# Nanobody variants against a Dietzia oxidoreductase

Target, an LLM class flavin-dependent oxidoreductase from unclassified Dietzia: TEAPTARIDKPQVMAGINVIVADTDEEAQREFTTLQQMFLDLRAGRRRKIQPPVDPAQFAGSSPGMLEISAVGSPETVKAQLDEFVERTGADELITVTYAFDPAVRNRSIELLAELWF

Starting nanobody, numbered sequentially rather than by an antibody scheme: QVQLVESGGGLVQPGGSLRLSCAASGSDFRIYRMGWYRQAPGKQRELVAHINSYGRTYYADSVKGRFTISRDNAKNTVYLQMNSLKPEDTAVYYCNEEKWGPSPATGGFRLQPLSWGQGTQVTVSS

Structure prediction before any mutation:
Amino acid sequence: TEAPTARIDKPQVMAGINVIVADTDEEAQREFTTLQQMFLDLRAGRRRKIQPPVDPAQFAGSSPGMLEISAVGSPETVKAQLDEFVERTGADELITVTYAFDPAVRNRSIELLAELWF
Amino acid sequence: QVQLVESGGGLVQPGGSLRLSCAASGSDFRIYRMGWYRQAPGKQRELVAHINSYGRTYYADSVKGRFTISRDNAKNTVYLQMNSLKPEDTAVYYCNEEKWGPSPATGGFRLQPLSWGQGTQVTVSS
């Protein structure tokens, strides 16, 4: 077919979401604690460098607040969360943010995310 | 590779109806947003309607209330029911599918074209 290769119309709905994808749900939840710590620091007026991951149990029962828009887990878990998010919002463009202490973790998360929808 | 084949076009009088079908061959129909576009002679191709993998729809203002997009994932087919047709609806209608891919502008992801059908002619004339 001789159709255009680029999108013809502008996005109708853009939505933002924090994303951490790891090999397992447990690993992803641990890496997500870096963002959870940053959120607590902001609420407390505390300014710190980016913090390494901590035990997720520290955040058990935490209010999601600003973090309610996050997809965290294994590729399978994140795909389900993103599918639900897209269904709920109708998004046709996502702005994803990956906030991780270790750049290797950040890069792996981005790599896994790209693979799960393609 | 995914191949899209449109059918159901034809000649119809103003006020009439047509139902377009687009059959997709390939493995992943259920995950794609499907769309109908149209192109009249000498004009640019324009969006008519799209339906995402969860059934959420969008319609161009010019067709709202007259056209209905639907999908049947079991048959890998998307439909466009066109009622109350007007001469202005005369065009070649193209089916497409879109898949999530990288968005360089935002650093995130956006739905972008994966493939197009060859089109089916709709002519609305007295």
């Amino acid at each position: 077919t001789e159709a255009p290769t680029a999108r013809i119309d502008k996005p109708q709905v853009m939505a933002g979401i924090n994303v951490i994808v790891a090999d397992t749900d447990e690993e992803a939840q641990r890496e997500f604690t870096t963002l959870q710590q940053m959120f607590l620091d902001l609420r407390a007026g505390r300014r710190r460098k980016i913090q390494p991951p901590v035990d997720p149990a520290q955040f058990a029962g935490s209010s999601p607040g600003m973090l309610e828009i996050s997809a965290v887990g294994s590729p399978e878990t994140v795909k389900a969360q993103l599918d639900e998010f897209v269904e709920r919002t109708g998004a046709d463009e996502l702005i994803t943010v990956t906030y991780a202490f270790d750049p290797a973790v950040r890069n792996r998360s981005i790599e896994l995310l790209a693979e799960l929808w393609f | 590779q995914v191949q899209l084949v449109e059918s159901g076009g034809g000649l119809v009088q103003p006020g009439g109806s047509l139902r377009l079908s687009c059959a997709a061959s390939g493995s992943d129909f259920r995950i794609y947003r499907m769309g109908w576009y149209r192109q009249a002679p000498g004009k640019q191709r324009e969006l008519v309607a799209h339906i995402n993998s969860y059934g959420r729809t969008y319609y161009a203002d010019s067709v709202k209330g007259r056209f209905t997009i639907s999908r049947d994932n079991a048959k890998n087919t998307v439909y466009l029911q066109m009622n109350s047709l007007k001469p202005e609806d005369t065009a070649v209608y193209y089916c497409n599918e879109e898949k999530w891919g990288p968005s360089p502008a935002t650093g995130g992801f956006r739905l972008q074209p994966l493939s197009w059908g060859q089109g089916t002619q709709v002519t609305v004339s007295s």

All structures and outcomes were predicted by computation, not measured in experiments.

## 1. p.Arg33Gln and p.Asn52Phe

Binder Arg33 (CDR1) formed a salt bridge with target Asp92, while Asn52 (CDR2) grazed target Val86. The pair was evaluated for binding, and the prediction was strongly unfavorable. No reliable pose emerged. Either the lost charge pair or the added bulk could have been responsible.

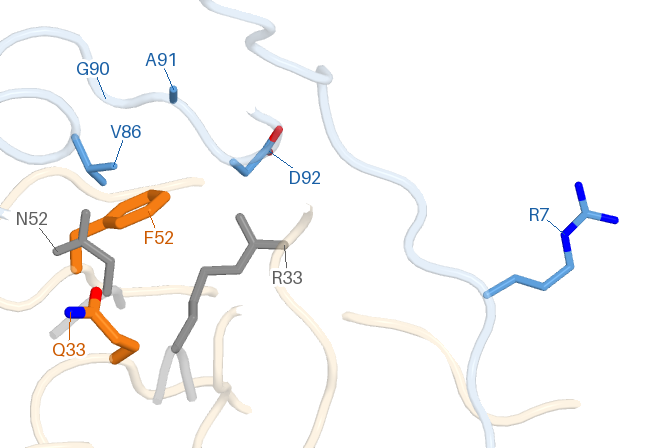
p.Arg33Gln and p.Asn52Phe near target Arg7, Val86 and Asp92, with old side chains gray, new ones orange and target residues blue. Only one of the repeated predictions is pictured each time, with dashes for its possible hydrogen bonds; the text counts only contacts that most of the models share.

## 2. p.Asn52His and p.Ser103Asn

Binder Asn52 lay at the edge of target Val86, and Ser103 (CDR3) hydrogen-bonded to target Glu93. Introducing both substitutions raised predicted affinity, making this variant the incumbent, or best design so far. Asn103 kept the hydrogen bond, but His52 made no stable contact. Nearby contacts were both gained and lost, leaving the cause unclear.

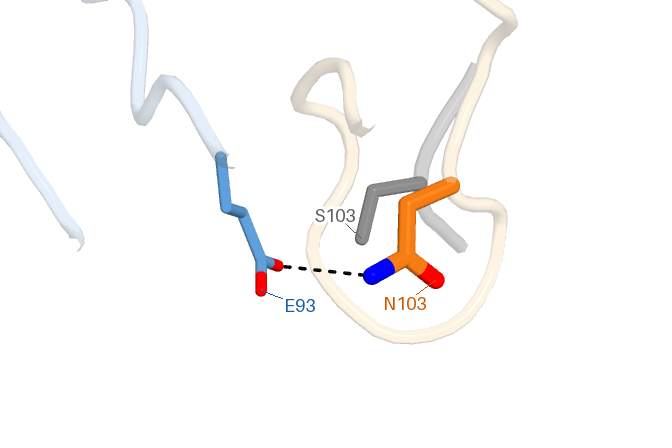
p.Ser103Asn beside target Glu93.

## 3. p.Phe109Leu and p.Leu114Val

In CDR3, Phe109 bonded backbone to backbone with target Leu94 and rested against Thr96, Leu113, Trp117 and Phe118. Binder Leu114 had no lasting contact. Set against the incumbent, the variant was essentially indistinguishable in modelled binding and was not kept. Leu109 preserved the backbone bond and packed on target Leu94 and Trp117, suggesting that a smaller hydrophobic residue could suffice.

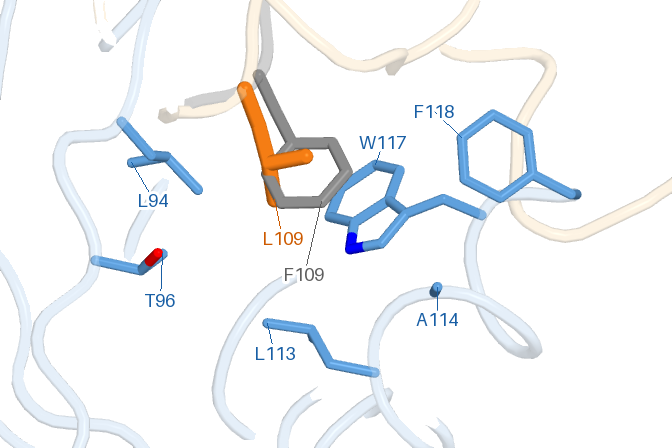
p.Phe109Leu among target Leu94, Leu113, Trp117 and Phe118.

## 4. p.Lys99Met and p.Thr106Trp

In CDR3, Lys99 made no consistent contact, and Thr106 lay against target Ile95. For this variant, predicted binding strength shrank, and the incumbent stayed. Met99 brushed target Trp117 and Trp106 still met Ile95, but the pose moved and binder Leu111 lost its packing on target Asp92. The large indole may have been hard to accommodate.

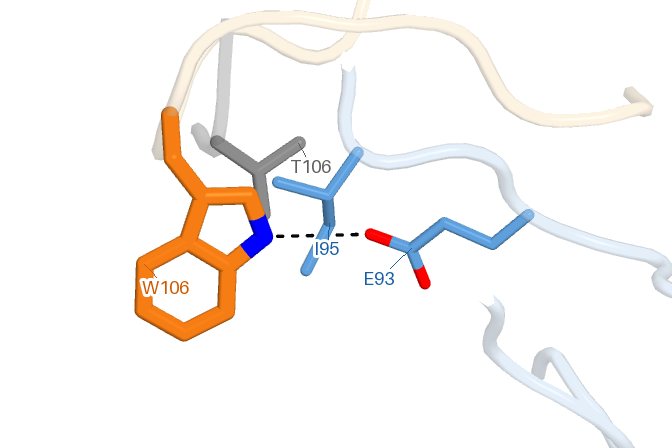
p.Thr106Trp beside target Glu93 and Ile95.

## 5. p.Phe109Tyr and p.Leu114Val

Binder Phe109 covered the largely hydrophobic patch around target Trp117, while Leu114 did not engage the target. The computed verdict on this pair was favorable, and it became the incumbent. Tyr109 retained phenylalanine's contacts, and Val114 added none. Since variant 3 also carried Val114, tyrosine evidently suited position 109 better than leucine, perhaps by covering more of the patch. No new contact explained the gain over phenylalanine.

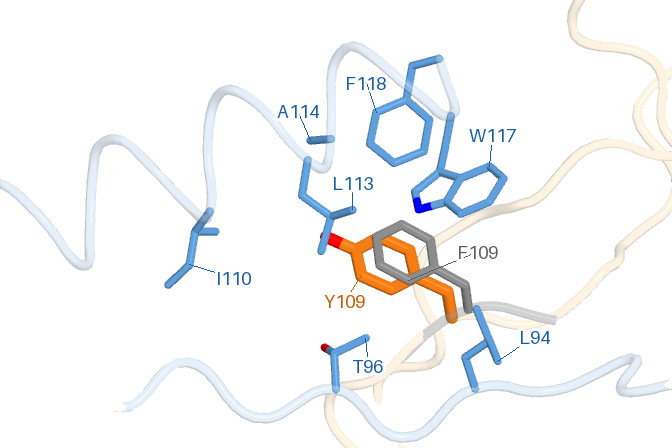
p.Phe109Tyr among target Leu94, Thr96, Leu113, Trp117 and Phe118.

## 6. p.Leu111Glu and p.Pro113Arg

In CDR3, Leu111 packed against target Asp92 and hydrogen-bonded to its backbone, while Pro113 skimmed target Arg7. These substitutions sharply lowered predicted affinity and were discarded. The complex could not be modelled with confidence. Each placed a charge near a like charge on the target, so repulsion was a plausible cause.

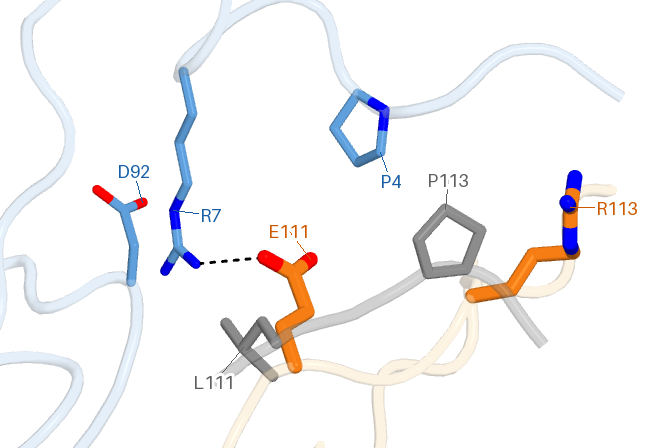
p.Leu111Glu and p.Pro113Arg near target Pro4, Arg7 and Asp92.

## 7. p.Tyr109Gln and p.Leu111Tyr

Binder Tyr109 spanned the target's Trp117 patch, and Leu111 sat against target Asp92. Compared with the incumbent, which it did not replace, the variant was inferior in predicted binding. The pose changed, though both backbone bonds survived. Tyr111 still packed on target Asp92, but Gln109 packed only on Trp117. A polar amide was probably poor cover for this nonpolar surface.

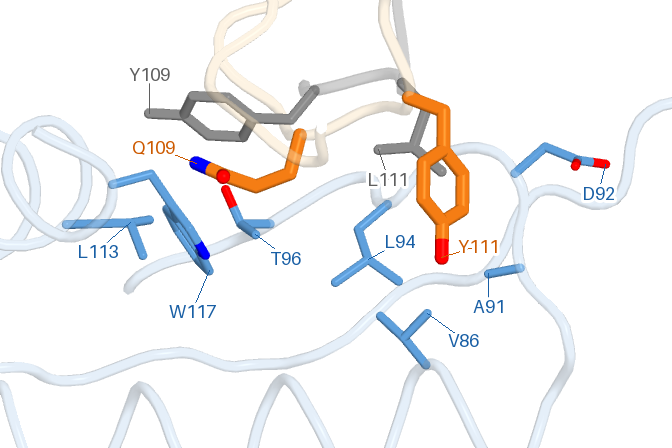
p.Tyr109Gln and p.Leu111Tyr near target Asp92, Leu94 and Trp117.

## 8. p.Tyr32Arg and p.Pro102Leu

Binder Tyr32 (CDR1) hydrogen-bonded to Lys79 and Asp83 on a target helix, and Pro102 (CDR3) rested on target Phe118. Predicted binding strength persisted at about the same level, so the incumbent remained. Arg32 held no contact, and Leu102 only grazed Phe118. The lost interactions may have been minor, or offset by a new hydrogen bond from binder Tyr54 to the target Val86 backbone.

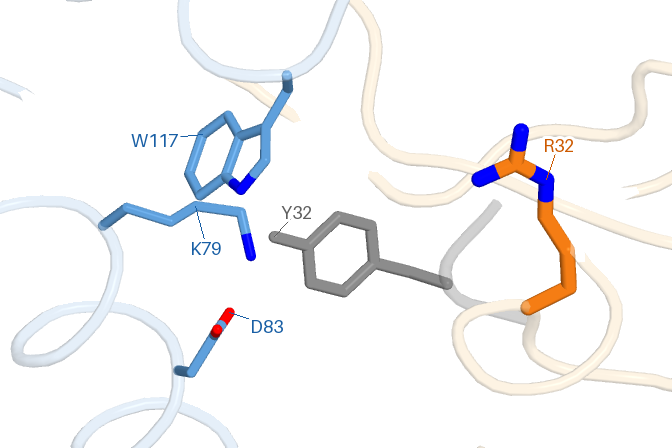
p.Tyr32Arg near target Lys79, Asp83 and Trp117.

## 9. p.Trp100Arg

Binder Trp100 (CDR3) nestled among target Val86, Asp92, Glu93, Leu94 and Trp117. On evaluation, the prediction was strongly unfavorable, and tryptophan was retained. Arg100 packed only on Trp117 and approached the positive target Lys79. The binder shifted, and new hydrogen bonds to the target strand did not compensate. This site appeared to need a broad, uncharged side chain.

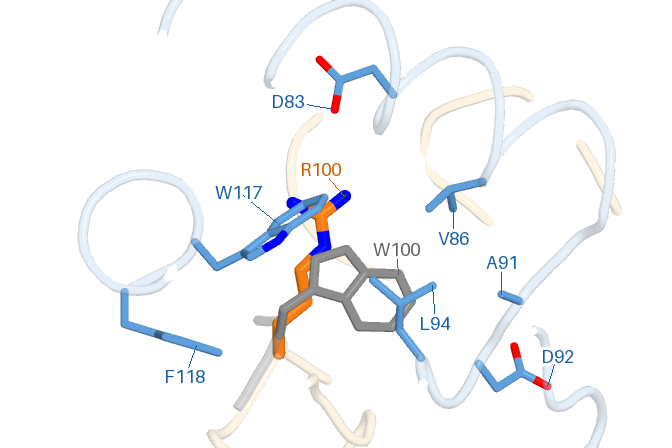
p.Trp100Arg among target Val86, Asp92, Leu94 and Trp117.

## 10. p.Tyr32Met and p.Tyr109Met

Binder Tyr32 bonded to target Lys79 and Asp83, while Tyr109 lay across the Trp117 patch. Introducing both methionines left predicted affinity roughly unchanged, and neither was adopted. In an altered pose, Met32 lost contact, and binder Arg33 switched its salt bridge from target Asp92 to Asp83. Met109 kept the backbone bond and met target Leu94, Leu113, Leu116 and Phe118, its flexible, nonpolar chain apparently suiting the patch.

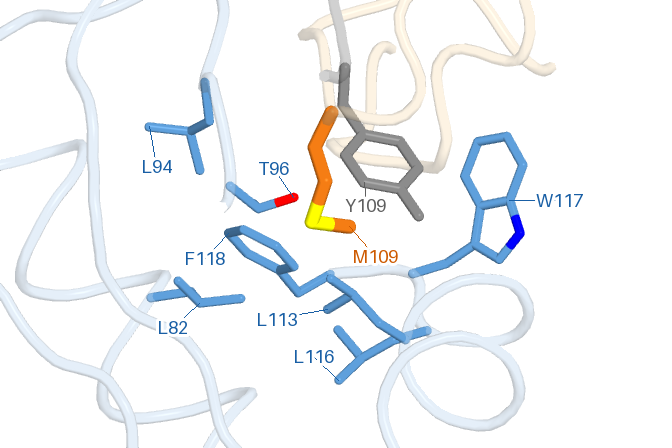
p.Tyr109Met among target Leu94, Leu113, Leu116 and Phe118.

## 11. p.Tyr54Leu

Binder Tyr54 (CDR2) leaned on target Val86 and Glu87. Against the incumbent, the variant proved superior in modelled binding and took its place. Leu54 packed along the target helix at Asp83, Glu84 and Glu87. As the pose adjusted, binder Phe29 and Arg30 reached target Leu116, and Tyr32 traded its earlier hydrogen bonds for ones to target Glu87 and the Asp83 backbone. The smaller side chain probably let CDR1 settle more favorably.

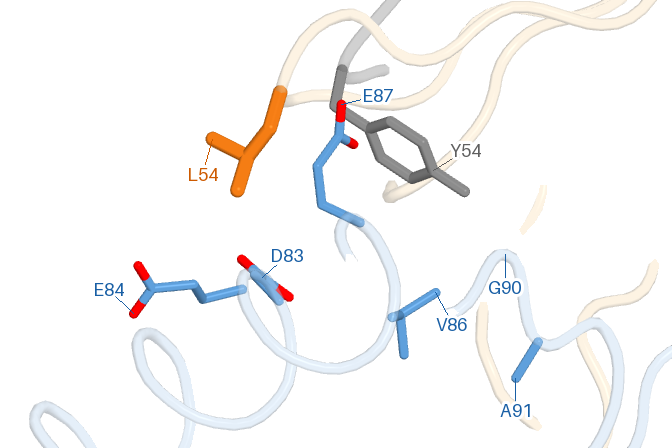
p.Tyr54Leu beside target Asp83, Glu84, Val86 and Glu87.

## 12. p.Tyr32Ile and p.Pro102Ser

Binder Tyr32 now engaged target Asp83, Val86 and Glu87, and Pro102 still met target Phe118. Computed binding strength held about level, and the incumbent stood. Ile32 and Ser102 made only glancing contacts, while binder Arg110 gained a salt bridge to target Glu93. That may have compensated, though variant 8 had also suggested tolerance at both positions.

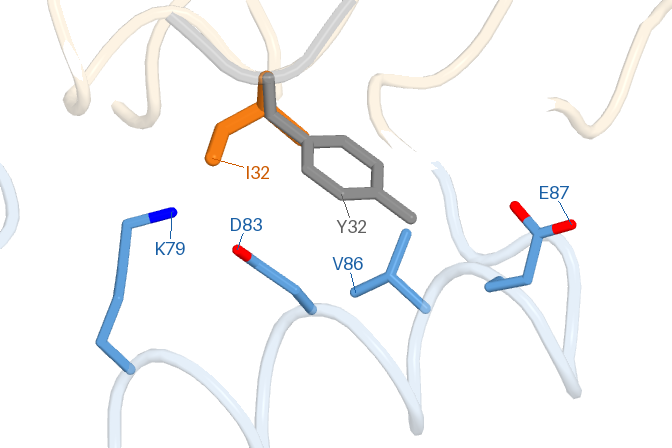
p.Tyr32Ile near target Lys79, Asp83, Val86 and Glu87.

## 13. p.Leu54Arg and p.Tyr109Ile

Binder Leu54 lay along the target's acidic helix, and Tyr109 covered the Trp117 patch. The predicted effect of the pair was unfavorable, so it was dropped. Arg54 formed a salt bridge with target Asp83, but binder Phe29 lost its contacts. Ile109 kept the backbone bond yet packed only on target Phe118. Reduced packing at either site may have outweighed the new charge pair.

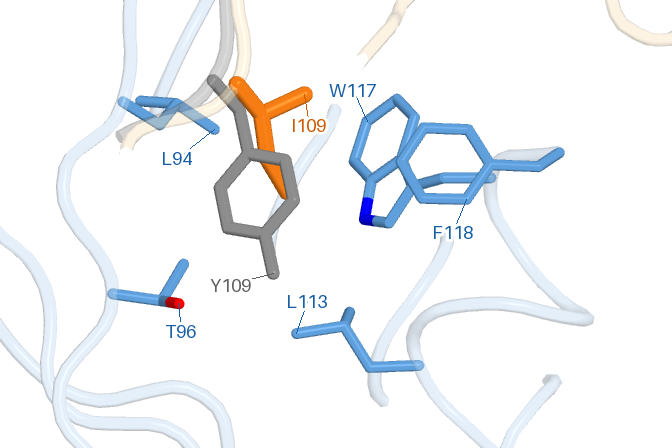
p.Tyr109Ile among target Leu94, Leu113, Trp117 and Phe118.

## 14. p.Tyr32Val and p.Arg110Val

Binder Tyr32 bonded to the target helix, while Arg110 (CDR3) packed on target Glu93. Introducing the valines greatly lowered predicted affinity, and the incumbent was kept. Val32 lost contact, Val110 still met Glu93, and the pose slid, breaking binder Phe29's contacts. Because other replacements of Tyr32 had been tolerated, losing the positive charge beside Glu93 was the likelier cause, although it was not tested alone.

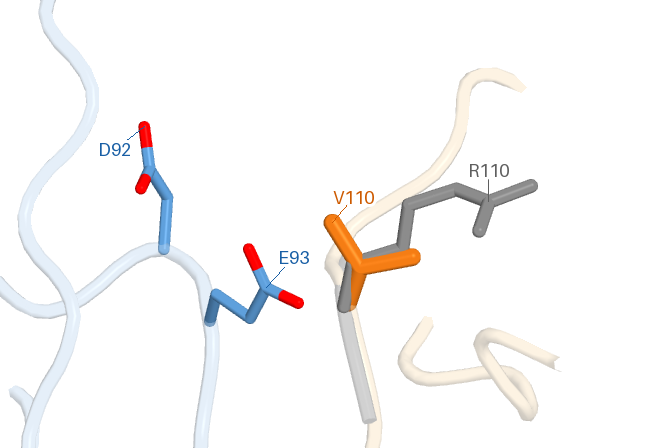
p.Arg110Val beside target Asp92 and Glu93.

## 15. p.Leu54Tyr and p.Lys99Ser

Binder Leu54 touched target Asp83, Glu84 and Glu87, and Lys99 brushed target Trp117 and Phe118. Relative to the incumbent, predicted binding was inferior, and the variant was set aside. Ser99 made no stable contact. Tyr54 returned to target Val86 and Glu87, and binder Phe29 lost its hold. This largely reversed variant 11, consistent with a preference for leucine, though Ser99 may have contributed.

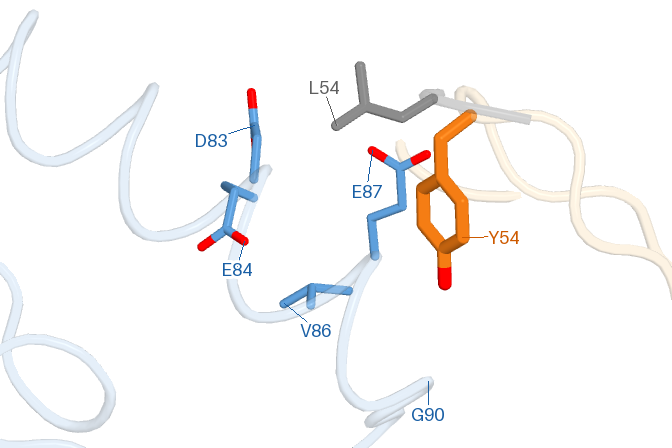
p.Leu54Tyr beside target Asp83, Glu84, Val86 and Glu87.

## Final design

Variant 11 was the best overall, with a confidently modelled interface and far better predicted binding than the start. It carried p.Asn52His, p.Tyr54Leu, p.Ser103Asn, p.Phe109Tyr and p.Leu114Val.

Final sequence: QVQLVESGGGLVQPGGSLRLSCAASGSDFRIYRMGWYRQAPGKQRELVAHIHSLGRTYYADSVKGRFTISRDNAKNTVYLQMNSLKPEDTAVYYCNEEKWGPNPATGGYRLQPVSWGQGTQVTVSS

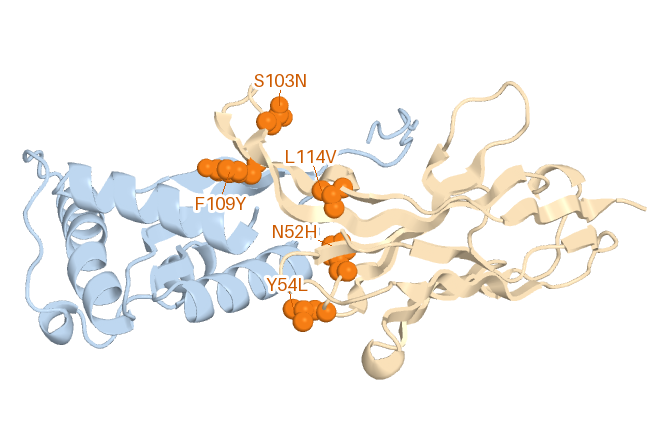
The whole final complex, with the target pale blue, the binder pale orange and side chains differing from the start as orange spheres.

## What the target favored

The predictions favored a CDR3 running along the target's Asp92 to Thr96 segment, with backbone hydrogen bonds from binder positions 109 and 111. Binder position 100 favored tryptophan over arginine against target Val86, Leu94 and Trp117. Position 109 did best with tyrosine, while variants with leucine or methionine held level. At position 54, leucine outperformed tyrosine against the target helix.

The best design also kept binder Arg33 by target Asp92, and Arg110 and hydrogen-bonding Asn103 by Glu93, although none was tested alone. Binder positions 32 and 102 appeared more permissive.

The predictions argued against a positive charge at binder position 100. More tentatively, since these came in pairs, they disfavored removing Arg33 or Arg110, placing like charges beside target Asp92 or Arg7, and using glutamine or isoleucine at binder position 109 or tryptophan at 106.